The target is a transporter-associated domain-containing protein from Chloroflexota.

Target sequence: MINEHTFQIDGSMRIEEANEEMGLSLPEGDDYETVAGLILSLLGHIPKPNEKLRYRGLKIVITEMKGLKIEKILLTREQQTATIQRVRHETEEEPKGKTTKDQKA

Starting binder, an 81-residue minibinder: SGKDRLRAAIEAQKKQAEELKVRGAGDPKVREKLAILSAGIEYMLDTVNDPNATDLEISDIKTLFRVVQRQLDLIAAYLNQ

Backbone model:
Amino acid sequence: MINEHTFQIDGSMRIEEANEEMGLSLPEGDDYETVAGLILSLLGHIPKPNEKLRYRGLKIVITEMKGLKIEKILLTREQQTATIQRVRHETEEEPKGKTTKDQKA
Amino acid sequence: SGKDRLRAAIEAQKKQAEELKVRGAGDPKVREKLAILSAGIEYMLDTVNDPNATDLEISDIKTLFRVVQRQLDLIAAYLNQ
Repeated sequence: MINEHTFQIDGSMRIEEANEEMGLSLPEGDDYETVAGLILSLLGHIPKPNEKLRYRGLKIVITEMKGLKIEKILLTREQQTATIQRVRHETEEEPKGKTTKDQKA
Repeated sequence: SGKDRLRAAIEAQKKQAEELKVRGAGDPKVREKLAILSAGIEYMLDTVNDPNATDLEISDIKTLFRVVQRQLDLIAAYLNQ
């Protein structure tokens, strides 16, 4: 765990263990037992190094492959932006230009 | 055994991938995808043939097998149009 929002996870970690140790709610299923297996199932293809995906408020980056095995991922809980409505499904950016009373650093 | 059935399935998948390489030889995107999928198939064969492979590693390659099969079926459909 890097901080309360960001975790480095081994692909071989069991889903149950990741959920318990990191306070996650990753789905358990019959078709996979590890974080790597879940990610393969979500993507539906063999990922490239540094490929990114989003799942239920989590940003997941595949940070290390060994051959075709997912070795490490970086999982970030995305804090809900103060968005009254958000029509984009992508990584948040500032939803508006800056005029900026909406931001404090 | 369950590993024997899995190995046979992976070998059949390898045969399908080789047939698709012939059909898709003229399409660079198909060639690129099949190269990646073939590497995945070889990784699965290496794992299923490894007497030291753990149950979790076997479970992972079962997942990978399903993903690879889906991708091969999509390529086949693309080449049939």

The structures and outcomes here all come from computational prediction, and no binding has been measured.

Trial 1 changes Ser38 to Glu and Gly40 to Ala in the binder's second helix. Ser38 has no lasting contact with the target, while Gly40 grazes the target's Ile46 and Leu68. Introduced into the binder, the pair gives a predicted affinity that is compromised. Glu38 stays clear of the target and Ala40 grazes the same residues, so the contacts do not explain the loss. The starting design remains the parent, the best design so far, on which the next trial builds.

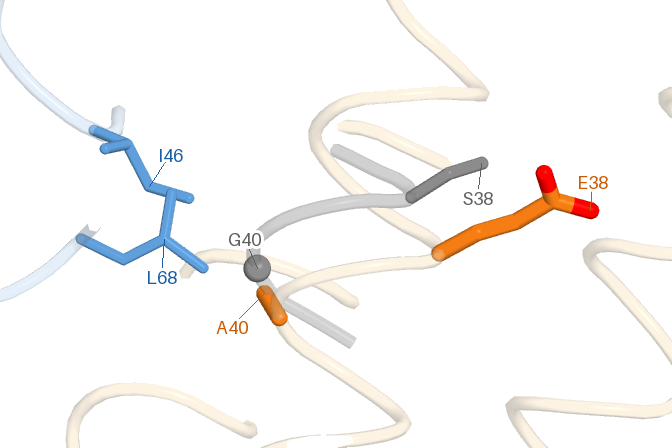
Ser38 to Glu and Gly40 to Ala near the target's Ile46 and Leu68, with old side chains in gray, new ones in orange and target residues in blue. The close-ups each come from a single predicted structure, whose polar contacts are dashed; the text counts only contacts that most of the models share.

Trial 2 changes Ile36 to Arg in the second helix and Leu56 to Tyr in the third. Ile36 rests against the target's Ile46, and Leu56 against its Arg14, Glu33 and Thr34. The calculations indicate that these mutations strongly disfavor complex formation. The variant cannot be placed reliably on the target and is dropped. A charge beside the nonpolar Ile46 or a bulky ring at position 56 could each be responsible.

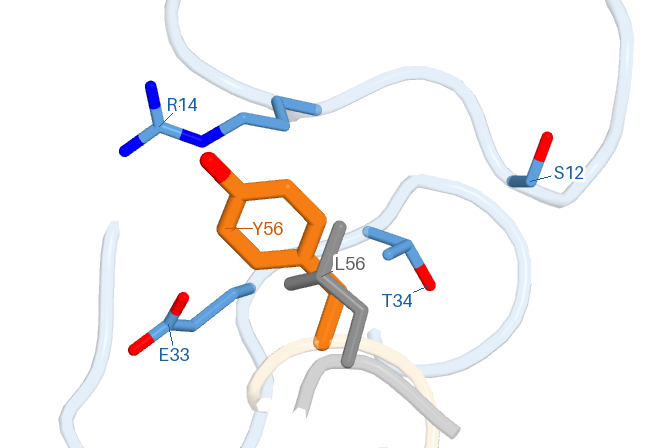
Leu56 to Tyr, with the target's Ser12, Arg14, Glu33 and Thr34.

Trial 3 changes Ala39 to Phe, in the second helix, and Leu56 to Ala. Ala39 only brushes the target's Leu68, whereas Leu56 lies along Arg14, Glu33 and Thr34. Due to this pair, the modelled interaction is severely undermined. No dependable binding mode emerges, and the parent stays. Alanine gives up most of leucine's packing surface, and phenylalanine may need more room than position 39 offers.

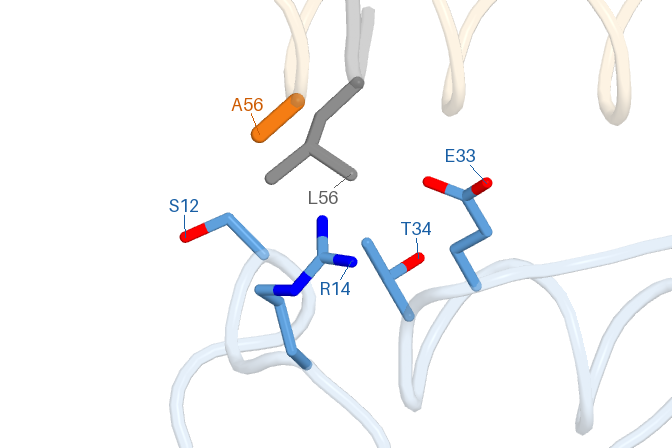
Leu56 to Ala beside the target's Ser12, Arg14, Glu33 and Thr34.

Trial 4 changes Ala39 to Tyr and Gln71 to Thr. Ala39 sits at the edge of the target's Leu68. Gln71, in the third helix, hydrogen bonds to the backbone of the target's Gly44 and leans on His45. Together the mutations give a predicted affinity that is badly compromised. The placement of the binder becomes uncertain, and neither is kept. Threonine is probably too short to reach Gly44, though another large ring at position 39 is just as plausible a cause.

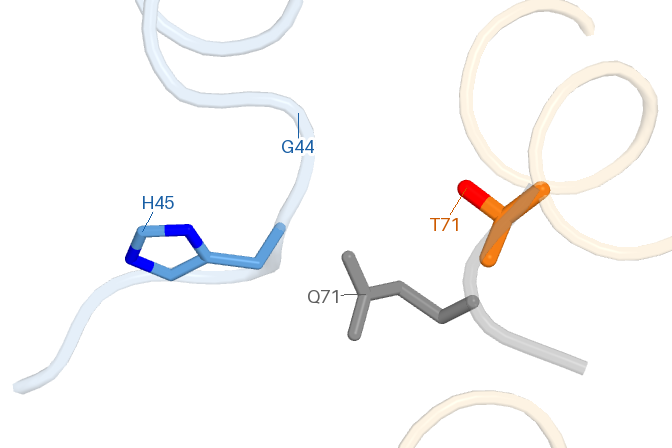
Gln71 to Thr, with the target's Gly44 and His45.

Trial 5 changes Leu56 to Ile and Val67 to Leu, both in the third helix. Leu56 meets the target's Arg14, Glu33 and Thr34, and Val67 meets its Leu40, Gly44 and His45. The calculations indicate that the pair heavily disfavors binding. The variant has no trustworthy position on the target and is discarded. Both side chains remain aliphatic, which suggests that branching or length matters in at least one of these places.

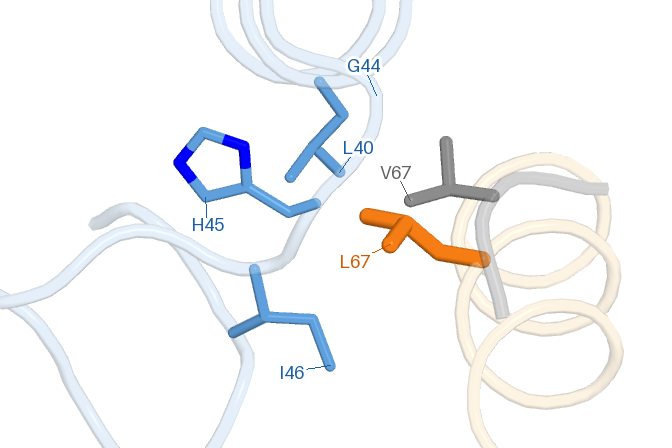
Val67 to Leu among the target's Leu40, Gly44, His45 and Ile46.

Trial 6 changes Ser59 to His and Val67 to Thr, again in the third helix. Ser59 lies against the target's Glu33, and Val67 against Leu40, Gly44 and His45. With these mutations, the predicted interaction is greatly weakened. The model settles on no clear complex, so the parent stands. Threonine keeps valine's shape but brings a hydroxyl to a largely nonpolar contact, while histidine may crowd Glu33.

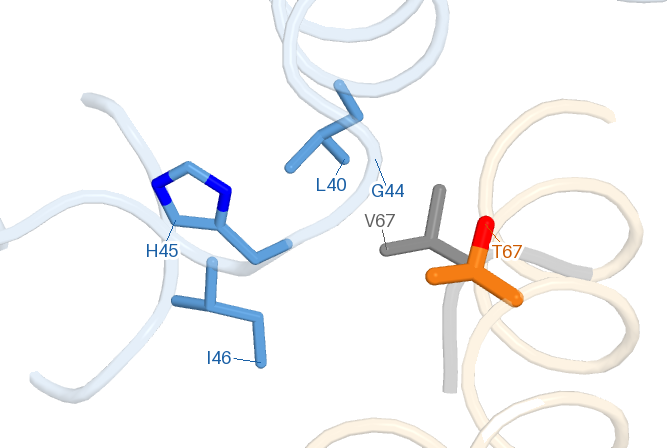
Val67 to Thr, with the target's Leu40, Gly44, His45 and Ile46.

Trial 7 changes Glu57 to Asp and Thr63 to Val in the third helix. Glu57 hardly reaches the target's Lys69. Thr63 hydrogen bonds to the backbone of the target's Asp31 and sits against Gly37. Introduced into the binder, the pair gives a predicted affinity that is improved. Asp57 forms a salt bridge with Lys69, and Val63 gives up the hydrogen bond but nestles against Tyr32, Gly37 and Leu40. The shorter acid may hold its charge in a better place, and a methyl probably suits that hydrophobic patch better than a hydroxyl. Their separate shares are unknown, and both pass into the new parent.

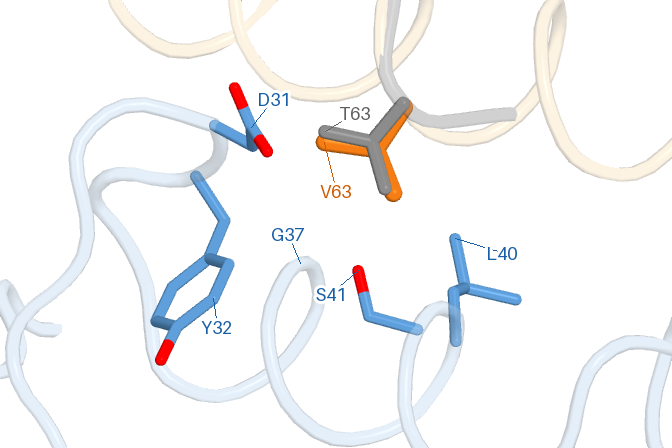
Thr63 to Val among the target's Asp31, Tyr32, Gly37, Leu40 and Ser41.

Trial 8 changes Tyr43 to Phe, in the second helix, and Gln71 to Val. In the parent, Tyr43 rests on the target's Lys69 and Gln71 hydrogen bonds to the Gly44 backbone. The calculations indicate that these mutations strongly disfavor the complex. The binder's position is left unresolved, and the variant is set aside. Each mutation removes a polar group, and valine cannot supply glutamine's side-chain hydrogen bond, but either loss could matter.

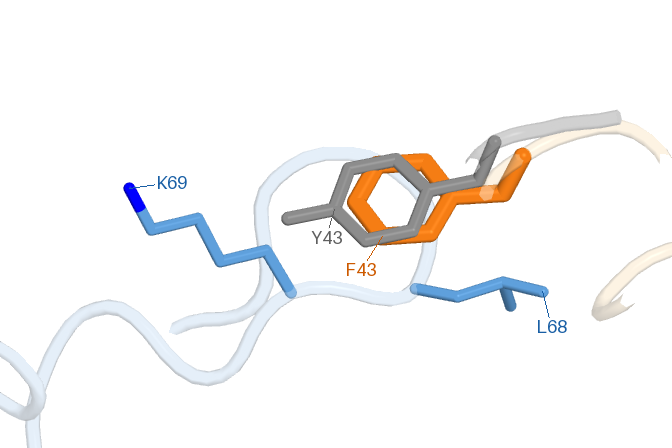
Tyr43 to Phe beside the target's Leu68 and Lys69.

Trial 9 changes Leu64 to Ile and Val68 to Ala in the third helix. Leu64 contacts the target's Leu40 and Ile46, and Val68 skims Ile46. Due to this pair, the modelled interaction is severely undermined. Ile64 retains Leu40 but loses Ile46, Ala68 has no lasting contact, and the binder's Asp60 no longer lies snugly against the target's Thr34. Uncovering the hydrophobic Ile46 is a likely cost, perhaps with a shift of the helix. The parent is unchanged.

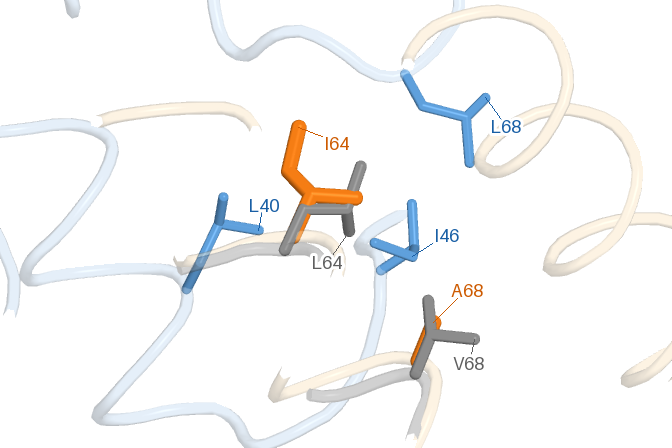
Leu64 to Ile and Val68 to Ala, with the target's Leu40, Ile46 and Leu68.

Trial 10 changes Leu64 to Tyr and Arg66 to Gln. Leu64 covers the target's Leu40 and Ile46, while Arg66, also in the third helix, lies along the target's Asp31 and hydrogen bonds to its backbone. The resulting predicted affinity is lower than the parent's. Tyr64 keeps leucine's partners, reaches the target's Leu68 and hydrogen bonds to that residue's backbone, but Gln66 lets go of the target. Losing a long, positive side chain beside Asp31 may outweigh the new contacts, although tyrosine could carry a cost of its own. Neither mutation is kept.

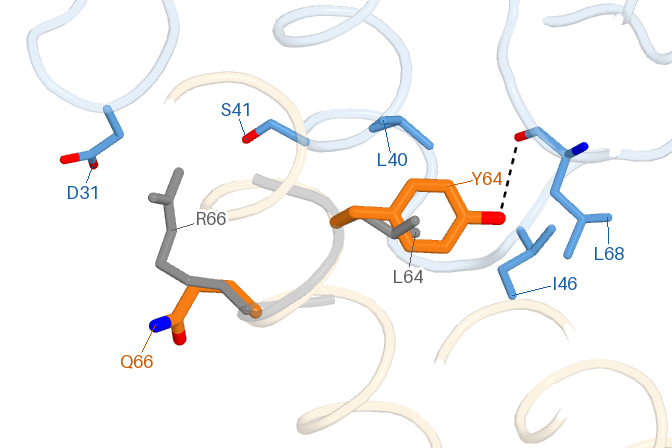
Leu64 to Tyr and Arg66 to Gln, with the target's Asp31, Leu40, Ser41, Ile46 and Leu68.

Trial 11 changes Leu64 to Lys and Gln71 to Ala, replacing the contact with the target's Leu40 and Ile46 and the hydrogen bond to its Gly44. The calculations indicate that the pair heavily disfavors complex formation. No reliable arrangement of the chains is found, and the parent stays. Lysine would bring a charge onto hydrophobic surface, and alanine has no side-chain donor for the Gly44 backbone.

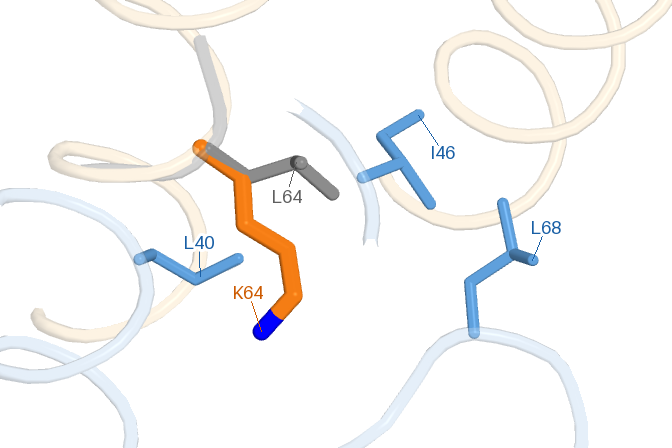
Leu64 to Lys, laid onto the parent's pose, with the target's Leu40, Ile46 and Leu68.

Trial 12 changes Gln16 to Phe in the first helix and Leu74 to Gly in the third. Neither original residue is in steady contact with the target. Due to these mutations, the predicted interaction is reinforced. The new residues make no steady contact either, so the interface offers no explanation. An indirect effect on how the binder's helices sit together is possible. Both mutations join Asp57 and Val63 in the parent.

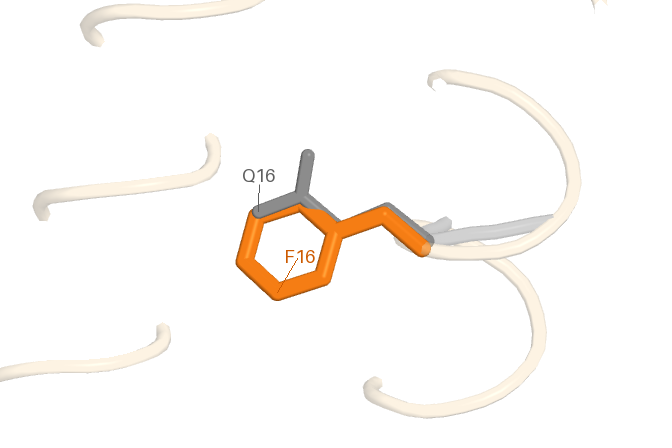
Gln16 to Phe, with no target residue near enough to be drawn.

Trial 13 changes Asp57 to Ser and Val68 to Pro. Asp57 forms the salt bridge with the target's Lys69, and Val68 lightly touches Ile46. Introduced into the binder, the pair gives a predicted affinity that is badly compromised. The variant docks in no convincing way and is dropped. Serine has no charge to pair with lysine, and proline is likely to disturb the third helix, which carries most of the interface.

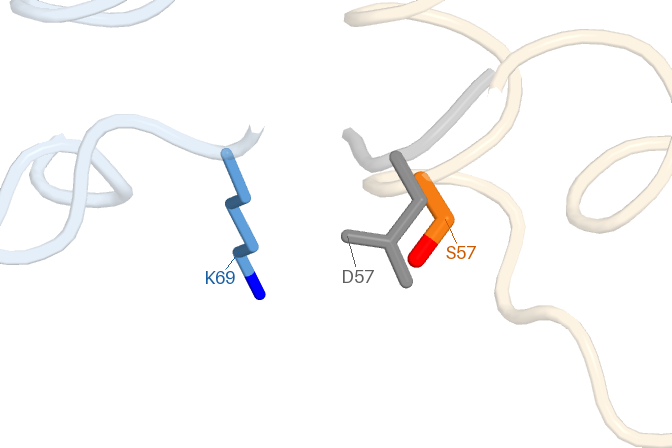
Asp57 to Ser, laid onto the parent's pose, with the target's Lys69.

Trial 14 changes Asp60 to Ser and Val63 to Ser, about a turn apart on the third helix. Asp60 sits against the target's Thr34 and hydrogen bonds to it, while Val63 contacts Tyr32, Gly37 and Leu40. The calculations indicate that these mutations strongly disfavor binding. The modelled complex becomes unreliable, and the parent is retained. Serine may be too short to reach Thr34 from position 60, and too small and polar to replace valine at 63.

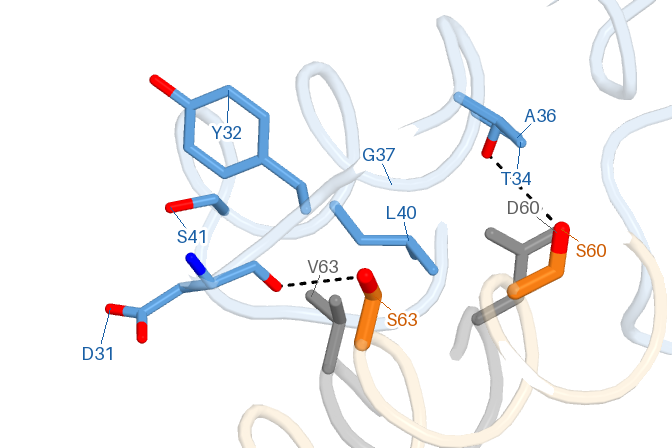
Asp60 to Ser and Val63 to Ser, with target residues including Tyr32, Thr34, Gly37 and Leu40.

Trial 15 changes Leu56 to Tyr and Val68 to Trp. Leu56 still lies against the target's Arg14, Glu33 and Thr34, and Val68 at the fringe of Ile46. With this pair, the predicted interaction is greatly weakened. The binder cannot be located with any certainty, so the variant is discarded. Tyr56 also appears in trial 2, which casts suspicion on it, but tryptophan's bulk could be disruptive too.

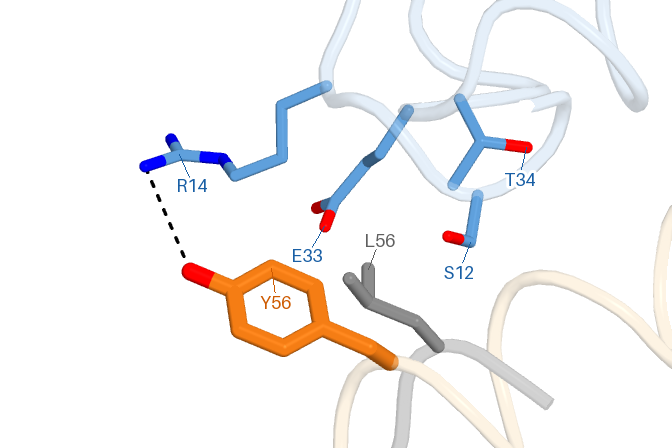
Leu56 to Tyr beside the target's Ser12, Arg14, Glu33 and Thr34.

Trial 16 changes Ile36 to Lys and Gly40 to Pro. Ile36 contacts the target's Ile46, and Gly40 grazes Ile46 and Leu68. Together the mutations give a predicted affinity far below the parent's. Pro40 presses more closely on both target residues, but Lys36 loses touch with the target. The lost hydrophobic contact or proline's strain on the second helix probably outweighs the closer packing. Neither is carried forward.

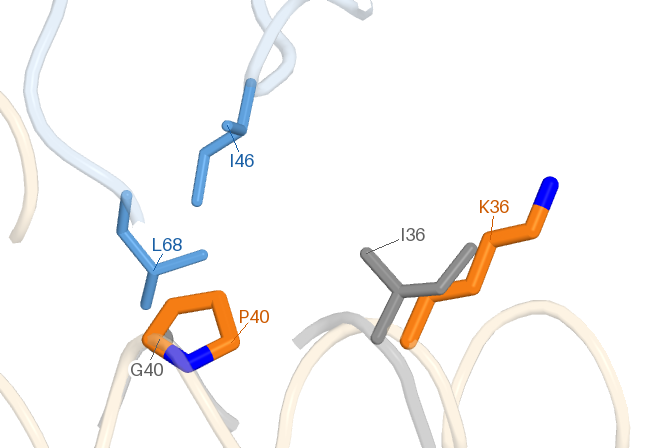
Ile36 to Lys and Gly40 to Pro near the target's Ile46 and Leu68, with the parent laid onto the new pose.

Trial 17 changes Val22 to Ala, in the first helix, and Gly40 to Ala. Val22 has no lasting target contact, and Gly40 just reaches the target's Ile46 and Leu68. The calculations indicate that the pair disfavors complex formation. Ala22 stays off the target and Ala40 touches as lightly as glycine, but the binder's Ile36 comes away from Ile46, and its Tyr43 from Leu68 and Lys69. Even a methyl at position 40 may push the second helix outward, which would fit trials 1 and 16, though the mutation is never tested alone. The parent stays.

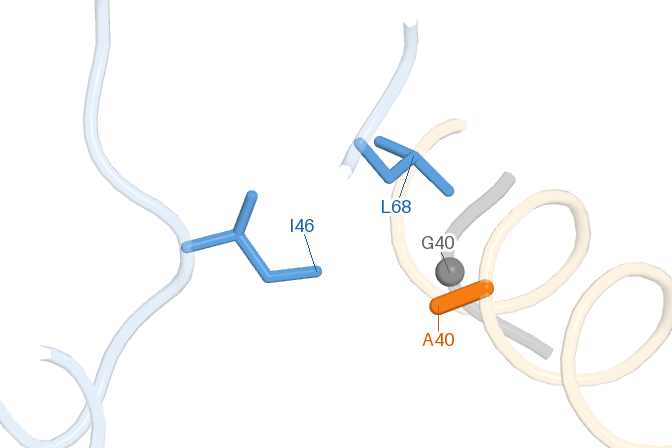
Gly40 to Ala, with the target's Ile46 and Leu68.

Trial 18 changes Leu56 to Arg and Val67 to Gln. Leu56 lies against the target's Arg14, Glu33 and Thr34, and Val67 against its Gly44 and His45. Due to these mutations, the modelled interaction is severely undermined. No credible binding mode remains, and the variant is dropped. Arginine could be repelled by Arg14 despite the nearby Glu33, and glutamine is longer and more polar than valine. As with the other replacements at these positions, a poorer fit may be the cause.

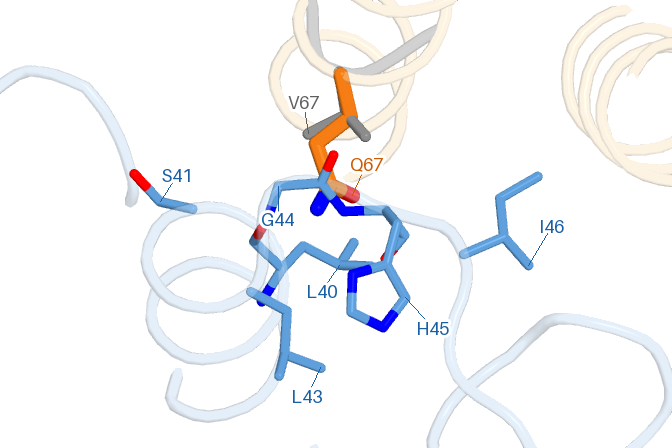
Val67 to Gln, laid onto the parent's pose, with target residues including Leu40, Gly44, His45 and Ile46.

The best design overall comes from trial 12 and carries Gln16 to Phe, Glu57 to Asp, Thr63 to Val and Leu74 to Gly. It is predicted to bind far better than the starting design, and its interface is modelled with confidence.

Final sequence: SGKDRLRAAIEAQKKFAEELKVRGAGDPKVREKLAILSAGIEYMLDTVNDPNATDLDISDIKVLFRVVQRQLDGIAAYLNQ

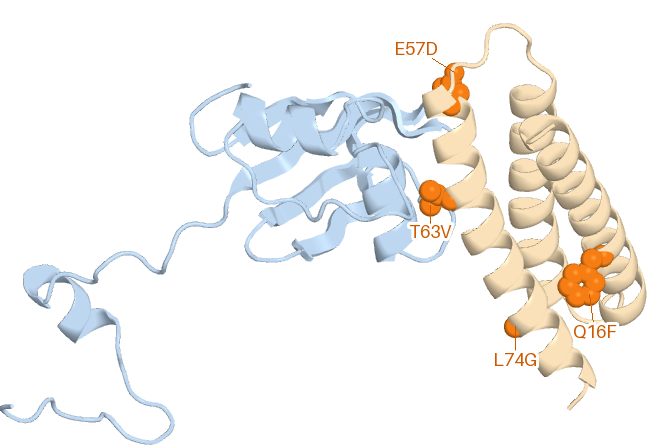
The final complex, with the target in pale blue, the binder in pale orange and the side chains that differ from the start as orange spheres.

Against this target, the predictions favor a binder whose third helix presents closely fitting aliphatic side chains: Leu56 against the target's Arg14, Glu33 and Thr34, Val63 against Tyr32, Gly37 and Leu40, Leu64 against Leu40 and Ile46, and Val67 against Gly44 and His45. Polar binder residues complete that face. Asp57 pairs with the target's Lys69, Ser59 and Asp60 hydrogen bond to Glu33 and Thr34, Arg66 bonds to the Asp31 backbone, and Gln71 rests on His45. From the second helix, Ile36 covers the target's Ile46 and Tyr43 meets Leu68 and Lys69, with small residues favored at binder positions 39 and 40.

The predictions argue against charged or small polar side chains at the hydrophobic contacts, large rings at binder positions 39, 56 and 68, proline within the contacting helices, and shortening Asp60, Arg66 or Gln71. Even variants with conservative swaps at 56, 64 and 67 fare poorly. Because every trial changes two residues at once, these preferences for single positions remain inferences.